# A minibinder against a PD-(D/E)XK nuclease

Our target was a PD-(D/E)XK nuclease family protein from Actinomycetes.

Target sequence: AFHTWLEERFGAPRLLDVDELPGAADDDAAPDGELVELQERFLASEWADRVPVEVEVPFATVLAGVVVRGRMDAVFTAPGGRYDVVDWKTGRPPDGPAAEAAAVQLAAYRLAWAELAGVPVDRVRAAFHYVRSGVTVRPADLLDAEGLAALITGIPERLR

Starting binder: MERDGFSVEVRDEDGRVIAYAQAISYAAARAGDLMVLVYQPDGPPQYLFYESEEDEIEDPEATLEAFVREFLAAQ

Structure prediction before any mutation:
Amino acid sequence: AFHTWLEERFGAPRLLDVDELPGAADDDAAPDGELVELQERFLASEWADRVPVEVEVPFATVLAGVVVRGRMDAVFTAPGGRYDVVDWKTGRPPDGPAAEAAAVQLAAYRLAWAELAGVPVDRVRAAFHYVRSGVTVRPADLLDAEGLAALITGIPERLR
Amino acid sequence: MERDGFSVEVRDEDGRVIAYAQAISYAAARAGDLMVLVYQPDGPPQYLFYESEEDEIEDPEATLEAFVREFLAAQ
């Protein structure tokens, strides 16, 4: 629900006032509290006032004989011909091994956008934005193409 | 990165294996994120990303299988 709301907010012509969010003006109704909270937290974030250049961008790219597929939630421009690829998270930020594993997703997205846009990878940054907490996480040292390929080809069948 | 991956075999109604899928981290899966390498008999391996809308995935193996079935059906 939140991703759908956000995609519509970014993708539709702004013919209607954003102050008309569901339940915002209705004293008699109790809106879905979790969805409304996520929407309010997003609107207070640094991302709410930025206009993305692309949203919900599908990609498929080949690394070491493996097709890496996904969908980037949003891409923004930044000064100096740079880009921010942002993935919206509605859960809690993970820690430890889970956080390290999640950063692999961002490495893939960063590489995918660089390829699609035809720019050097050092012009692209990637981040998770954890909507509920308002925290943007930009992992340092995201894997490059060689590192991601090595990770993908190094997963043995018996990692069970 | 910690190597705690897991895998499933995906079978058709006749019991034939139609895909092998490995998620690279059980910890990430429990936190709602699957990063999945899928092997199929015909074609190159696919590396896919699944995000749960919930804070966690209660049954990562079942979720992995269902996700891979959705991917295969969409091909």

All structures here were modeled, and all binding outcomes were predicted from them rather than measured.

## The paired strands

We began with Q22Y/S25R/P45Y, which was predicted to be strongly deleterious relative to our template, the starting binder. The binder's P45 had rested on target V66 and shared a backbone hydrogen bond with V67. The mutant could not be placed reliably, so its contacts offered no explanation.

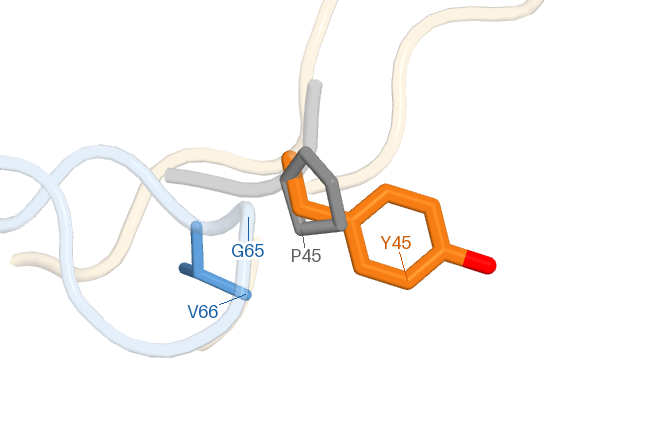
P45Y near target G65 and V66, with the old side chain gray, the new one orange and the target blue. Each close-up shows one of several predicted models, with close polar atoms joined by dashes; the text goes by what most predictions agree on, which may be fewer bonds.

E2Q/R3K/Y47H brought a large predicted loss, again without a reliable pose. Binder Y47 had paired its backbone with target V67 and R69 while touching V68 and I152. Histidine may have been too polar for those greasy neighbors.

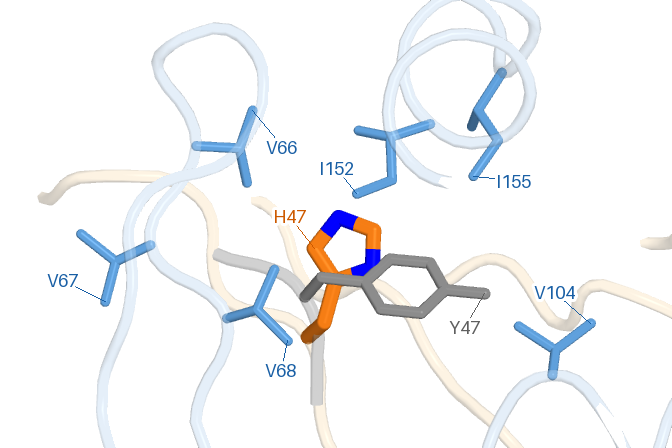
Y47H beside target V68 and I152.

With R3L/F49W/F71E, computed binding went far down, and the placement was uncertain. Binder F49 had sat among target V68, R69, Q105, A108 and Y109, where tryptophan was perhaps too bulky.

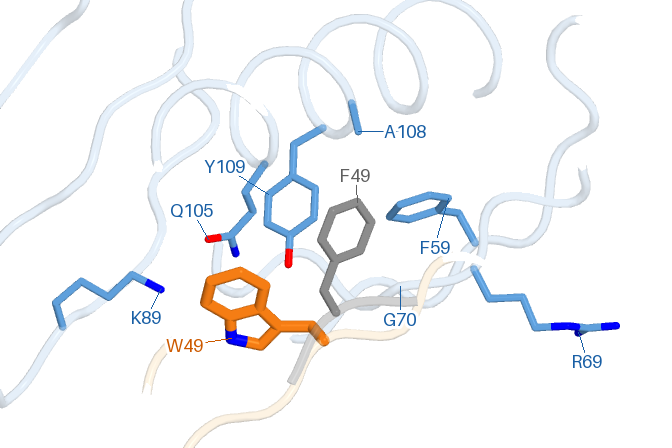
F49W among target Q105, A108 and Y109.

## The charged patch around target K89

A31R/L37V/E51D was expected to be a weaker binder, although its R31 reached target R92 and P94, and its V37 met I155. The shorter acid at binder position 51 kept the salt bridge to target K89 but lost the hydrogen bond to Q105, suggesting that reach mattered.

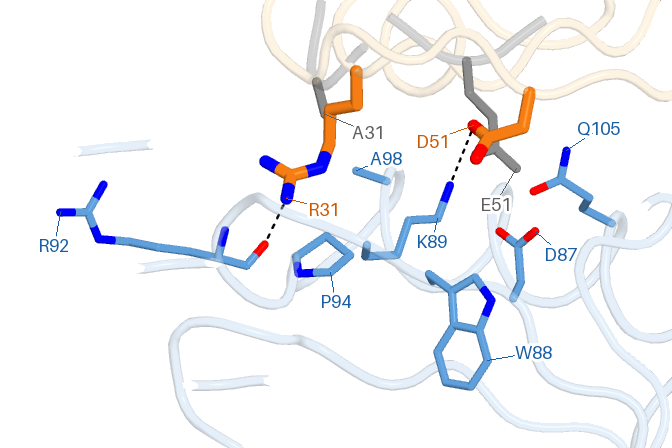
E51D and A31R with target K89, Q105, R92 and P94.

Y47E/E51G/E53D scored far below the template and gave no trustworthy complex. Plausible causes were a charge facing target V68 and I152, and removal of the binder's E51 side chain from K89.

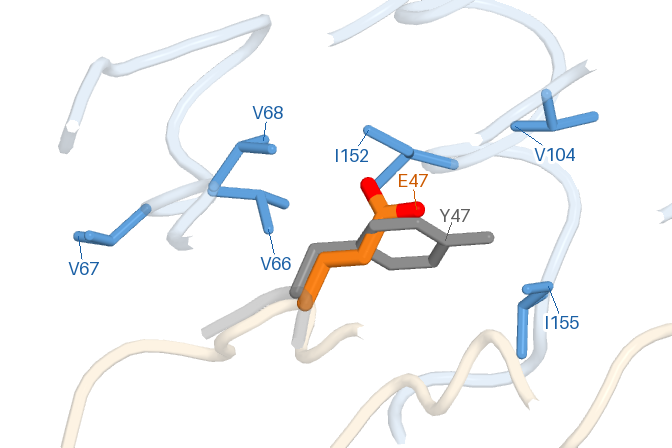
Y47E beside target V68 and I152.

For E2I/L48E/E51K, the predicted loss was large. Binder E51 had lain near the like charges of target D73 and D87. Lysine formed salt bridges with those acids, but now faced the positive K89. Meanwhile, binder E48 only grazed target R69, where leucine had packed.

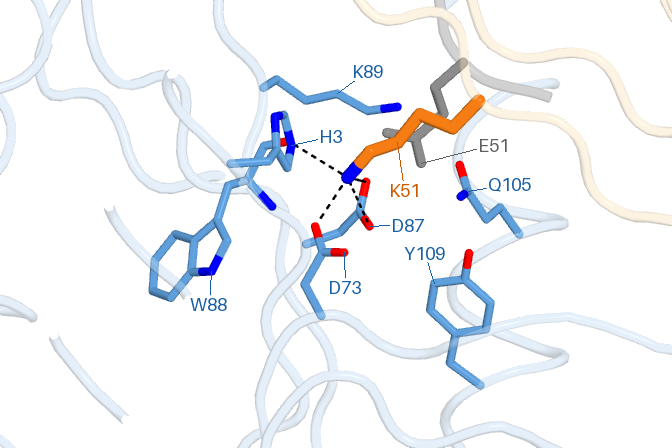
E51K among target D73, D87 and K89.

A27M/Y39W/E51L was predicted to be highly deleterious, with no dependable pose to inspect. Leucine could not have replaced the polar bonds from binder E51 to target K89 and Q105, though the two enlarged side chains might also have contributed.

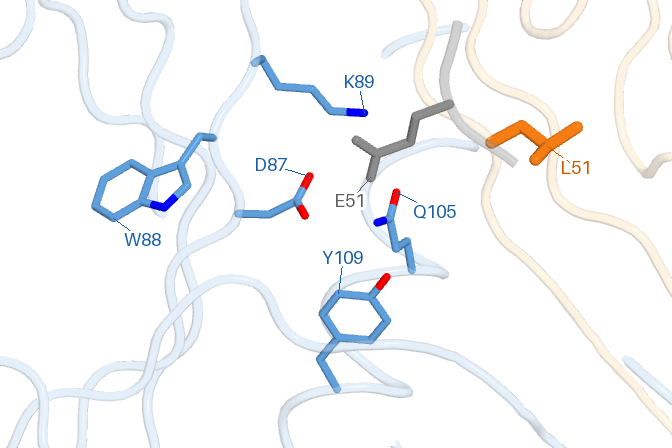
E51L, overlaid on the earlier design's pose, near target K89 and Q105.

## The strand edge and neighboring surfaces

G5D/L48Y/D55K sent computed binding sharply down and left the complex unresolved. Binder D55 had brushed target T90, G91 and R92, so lysine might have been repelled by that arginine. The mutant also replaced the leucine lying against target R69.

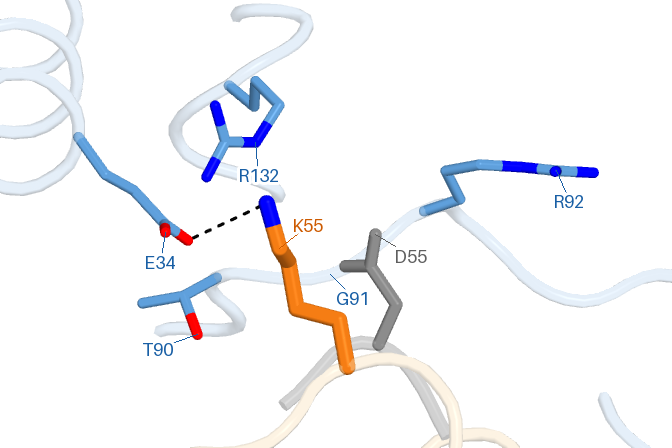
D55K near target T90, G91 and R92.

D4S/P45T/Q46I was expected to bind much more weakly. Binder T45 kept the backbone bond to target V67 but gave up packing on V66. Binder I46 touched target R69 without the hydrogen bond that glutamine had supplied. Backbone pairing alone was apparently insufficient.

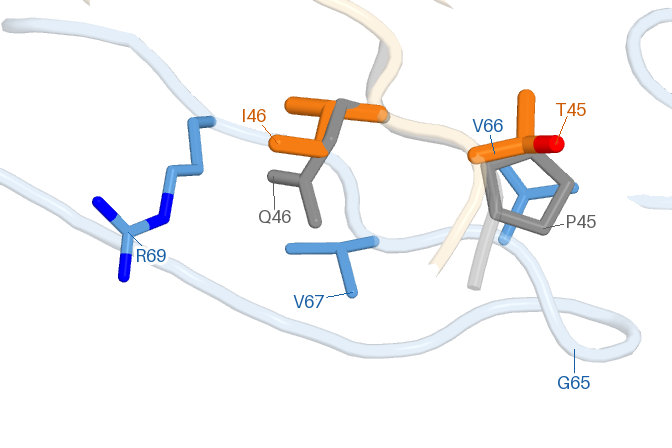
Q46I and P45T along target V66, V67 and R69.

R30E/M35F/Y47L was predicted to be beneficial and became the template. Binder F35 retained methionine's contacts with target A101 and A102 and added Q105, so the ring seemed to cover that helix better. Binder L47 preserved both the strand pairing and the packing on target V68 and I152. Alongside the histidine and glutamate mutants, this suggested that position 47 needed hydrophobicity but no ring. Binder position 30 made no lasting target contact before or after, and no substitution was tested alone.

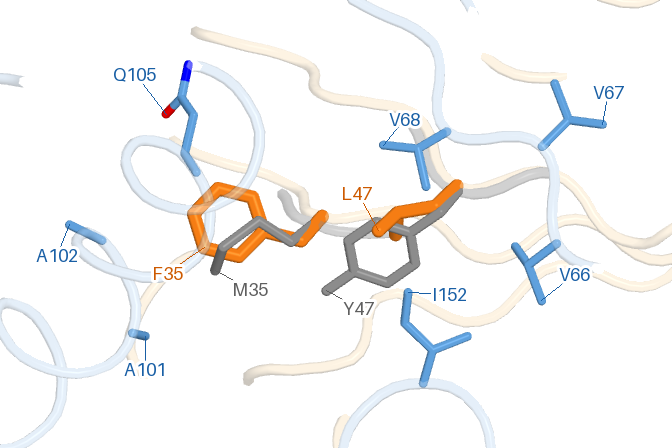
Y47L and M35F with target V68, I152, A101, A102 and Q105.

On this new template, I24M/P44K/E53S produced a large predicted loss. The substituted residues still met target I155, V67 and T90, respectively, which explained little. Elsewhere, binder A27 left target P97 and A98, and binder F35 left Q105.

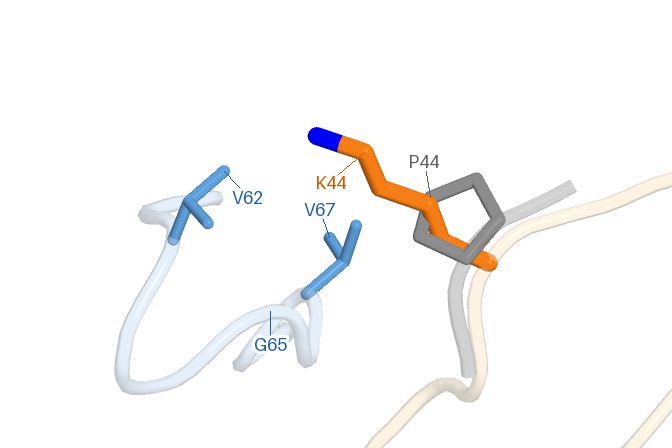
P44K near target G65 and V67.

## The target's tail and central helix

R3Y/E53D/D55N gave a predicted gain, and all three substitutions joined the template. Binder R3 had lacked a steady partner. Tyrosine hydrogen-bonded to the backbone of target L151 and lay against L151, G154, I155 and P156, a surface plausibly suited to a ring with a polar tip. Binder N55 turned a glancing approach into hydrogen bonds with target T90 and the G91 backbone, while binder position 53 lost its backbone bond to T90. Either new foothold could have driven the gain.

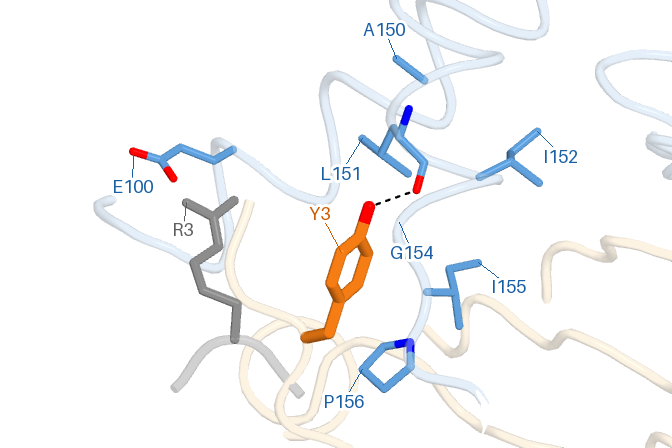
R3Y against target L151, G154, I155 and P156.

Q22N/Y39M/F49W scored far below that template. Binder W49 touched the same residues as phenylalanine, binder position 22 moved from target L159 to I155, and binder M39 reached E157. Binder Y3 lost target G154, but these changes did not clearly explain so large a drop.

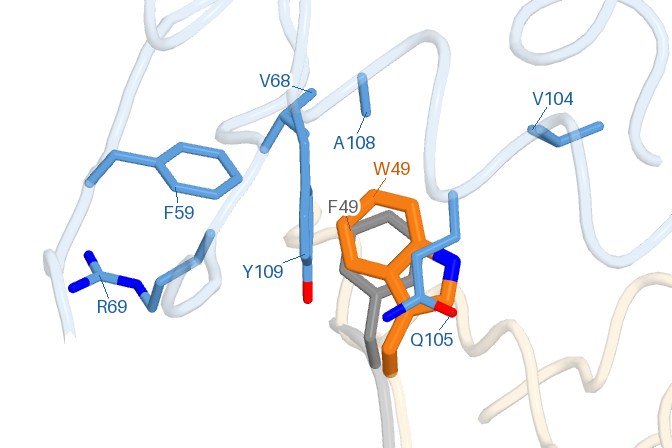
F49W among target V68, R69, Q105, A108 and Y109.

Computed binding went down with D33W/F35V/E51N. Binder W33 packed on target K89, P94, A102 and Y130, and binder N51 hydrogen-bonded to K89 and Q105, but the salt bridges to K89 were gone. The smaller binder V35 touched target V104 instead of its former partners, and the pose shifted. The added packing apparently could not compensate.

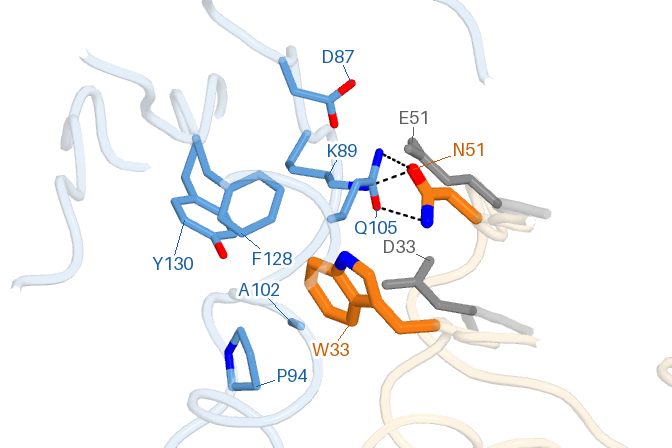
E51N and D33W around target K89, P94, Q105 and Y130.

S25H/Q46N/F49K was predicted to be severely deleterious. Binder N46 still hydrogen-bonded to target R69, but binder K49 merely skimmed Q105, abandoning the pocket that phenylalanine had filled. The binder shifted, and its Y3 lost target L151. A charge probably suited that largely hydrophobic pocket poorly.

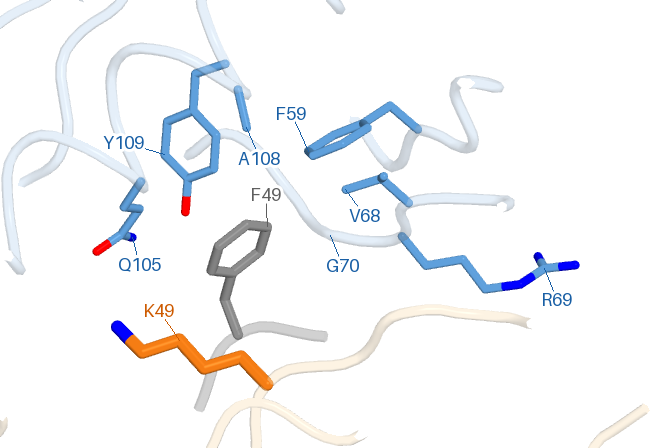
F49K near target V68, Q105, A108 and Y109.

From Q22L/A31P/P45T came a large predicted loss. Binder positions 22 and 45 kept their partners, but binder A27 came away from target P97 and A98. Proline at position 31 may have disturbed the helix carrying A27.

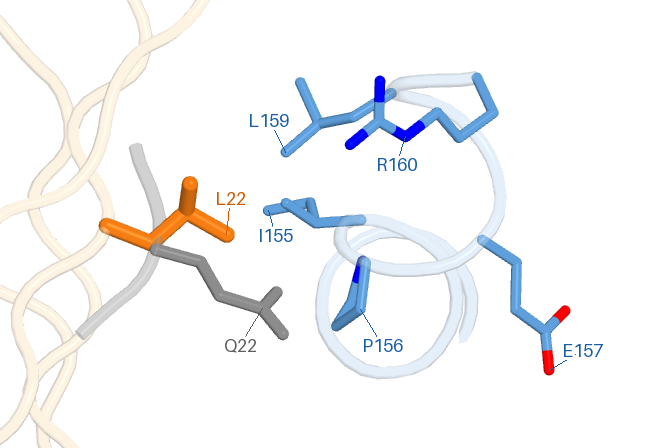
Q22L beside target L159.

Y20W/Q22Y/L48D was expected to be a far weaker binder. Its new rings met target L159 and I155, yet binder M1 lost A101 and L151, and binder Y3 lost its hydrogen bond to L151. Binder D48, like glutamate earlier, hardly reached target R69 despite their opposite charges.

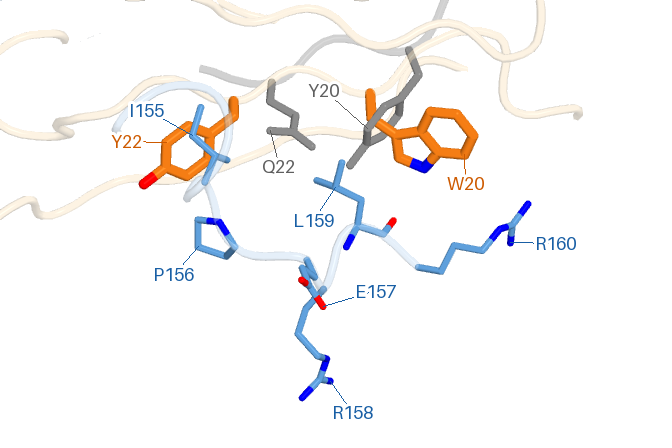
Q22Y and Y20W near target I155 and L159.

## The whole interface

The best design carried R30E/M35F/Y47L and R3Y/E53D/D55N. Its interface was modeled confidently, and its predicted binding was far better than the starting binder's.

Final binder: MEYDGFSVEVRDEDGRVIAYAQAISYAAAEAGDLFVLVYQPDGPPQLLFYESDENEIEDPEATLEAFVREFLAAQ

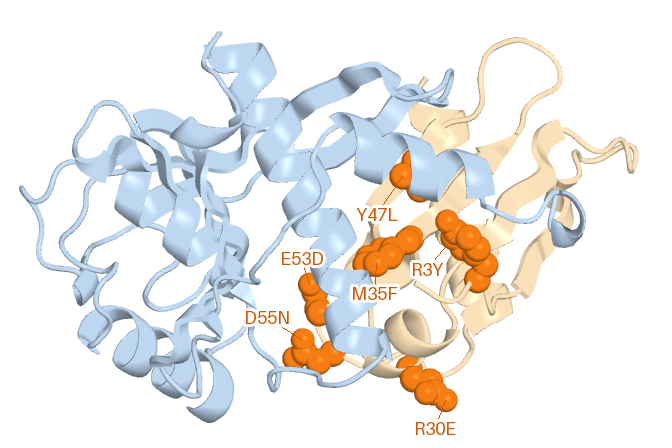
The final complex, with the target pale blue, the binder pale orange and side chains that differ from the start as orange spheres.

So what did this target want? Because substitutions always came in groups, our answers for single positions remained inferences. The predictions favored a binder strand paired with target V67 and R69, with proline at 45, a hydrogen-bonding glutamine at 46, leucines at 47 and 48, and phenylalanine at 49 filling the pocket by target A108 and Y109.

Around that strand, they favored binder F35 and A27 on the target helix, acids at 33 and 51 facing target K89, tyrosine at 3 beside target L151, and asparagine at 55 bonding to target T90 and G91.

They disfavored mutants with histidine or glutamate at binder position 47, acids at 48, tryptophan or lysine at 49, proline at 31, or any tested replacement of Q22, P45 or E51. New contacts brought no predicted benefit when these established ones were disturbed.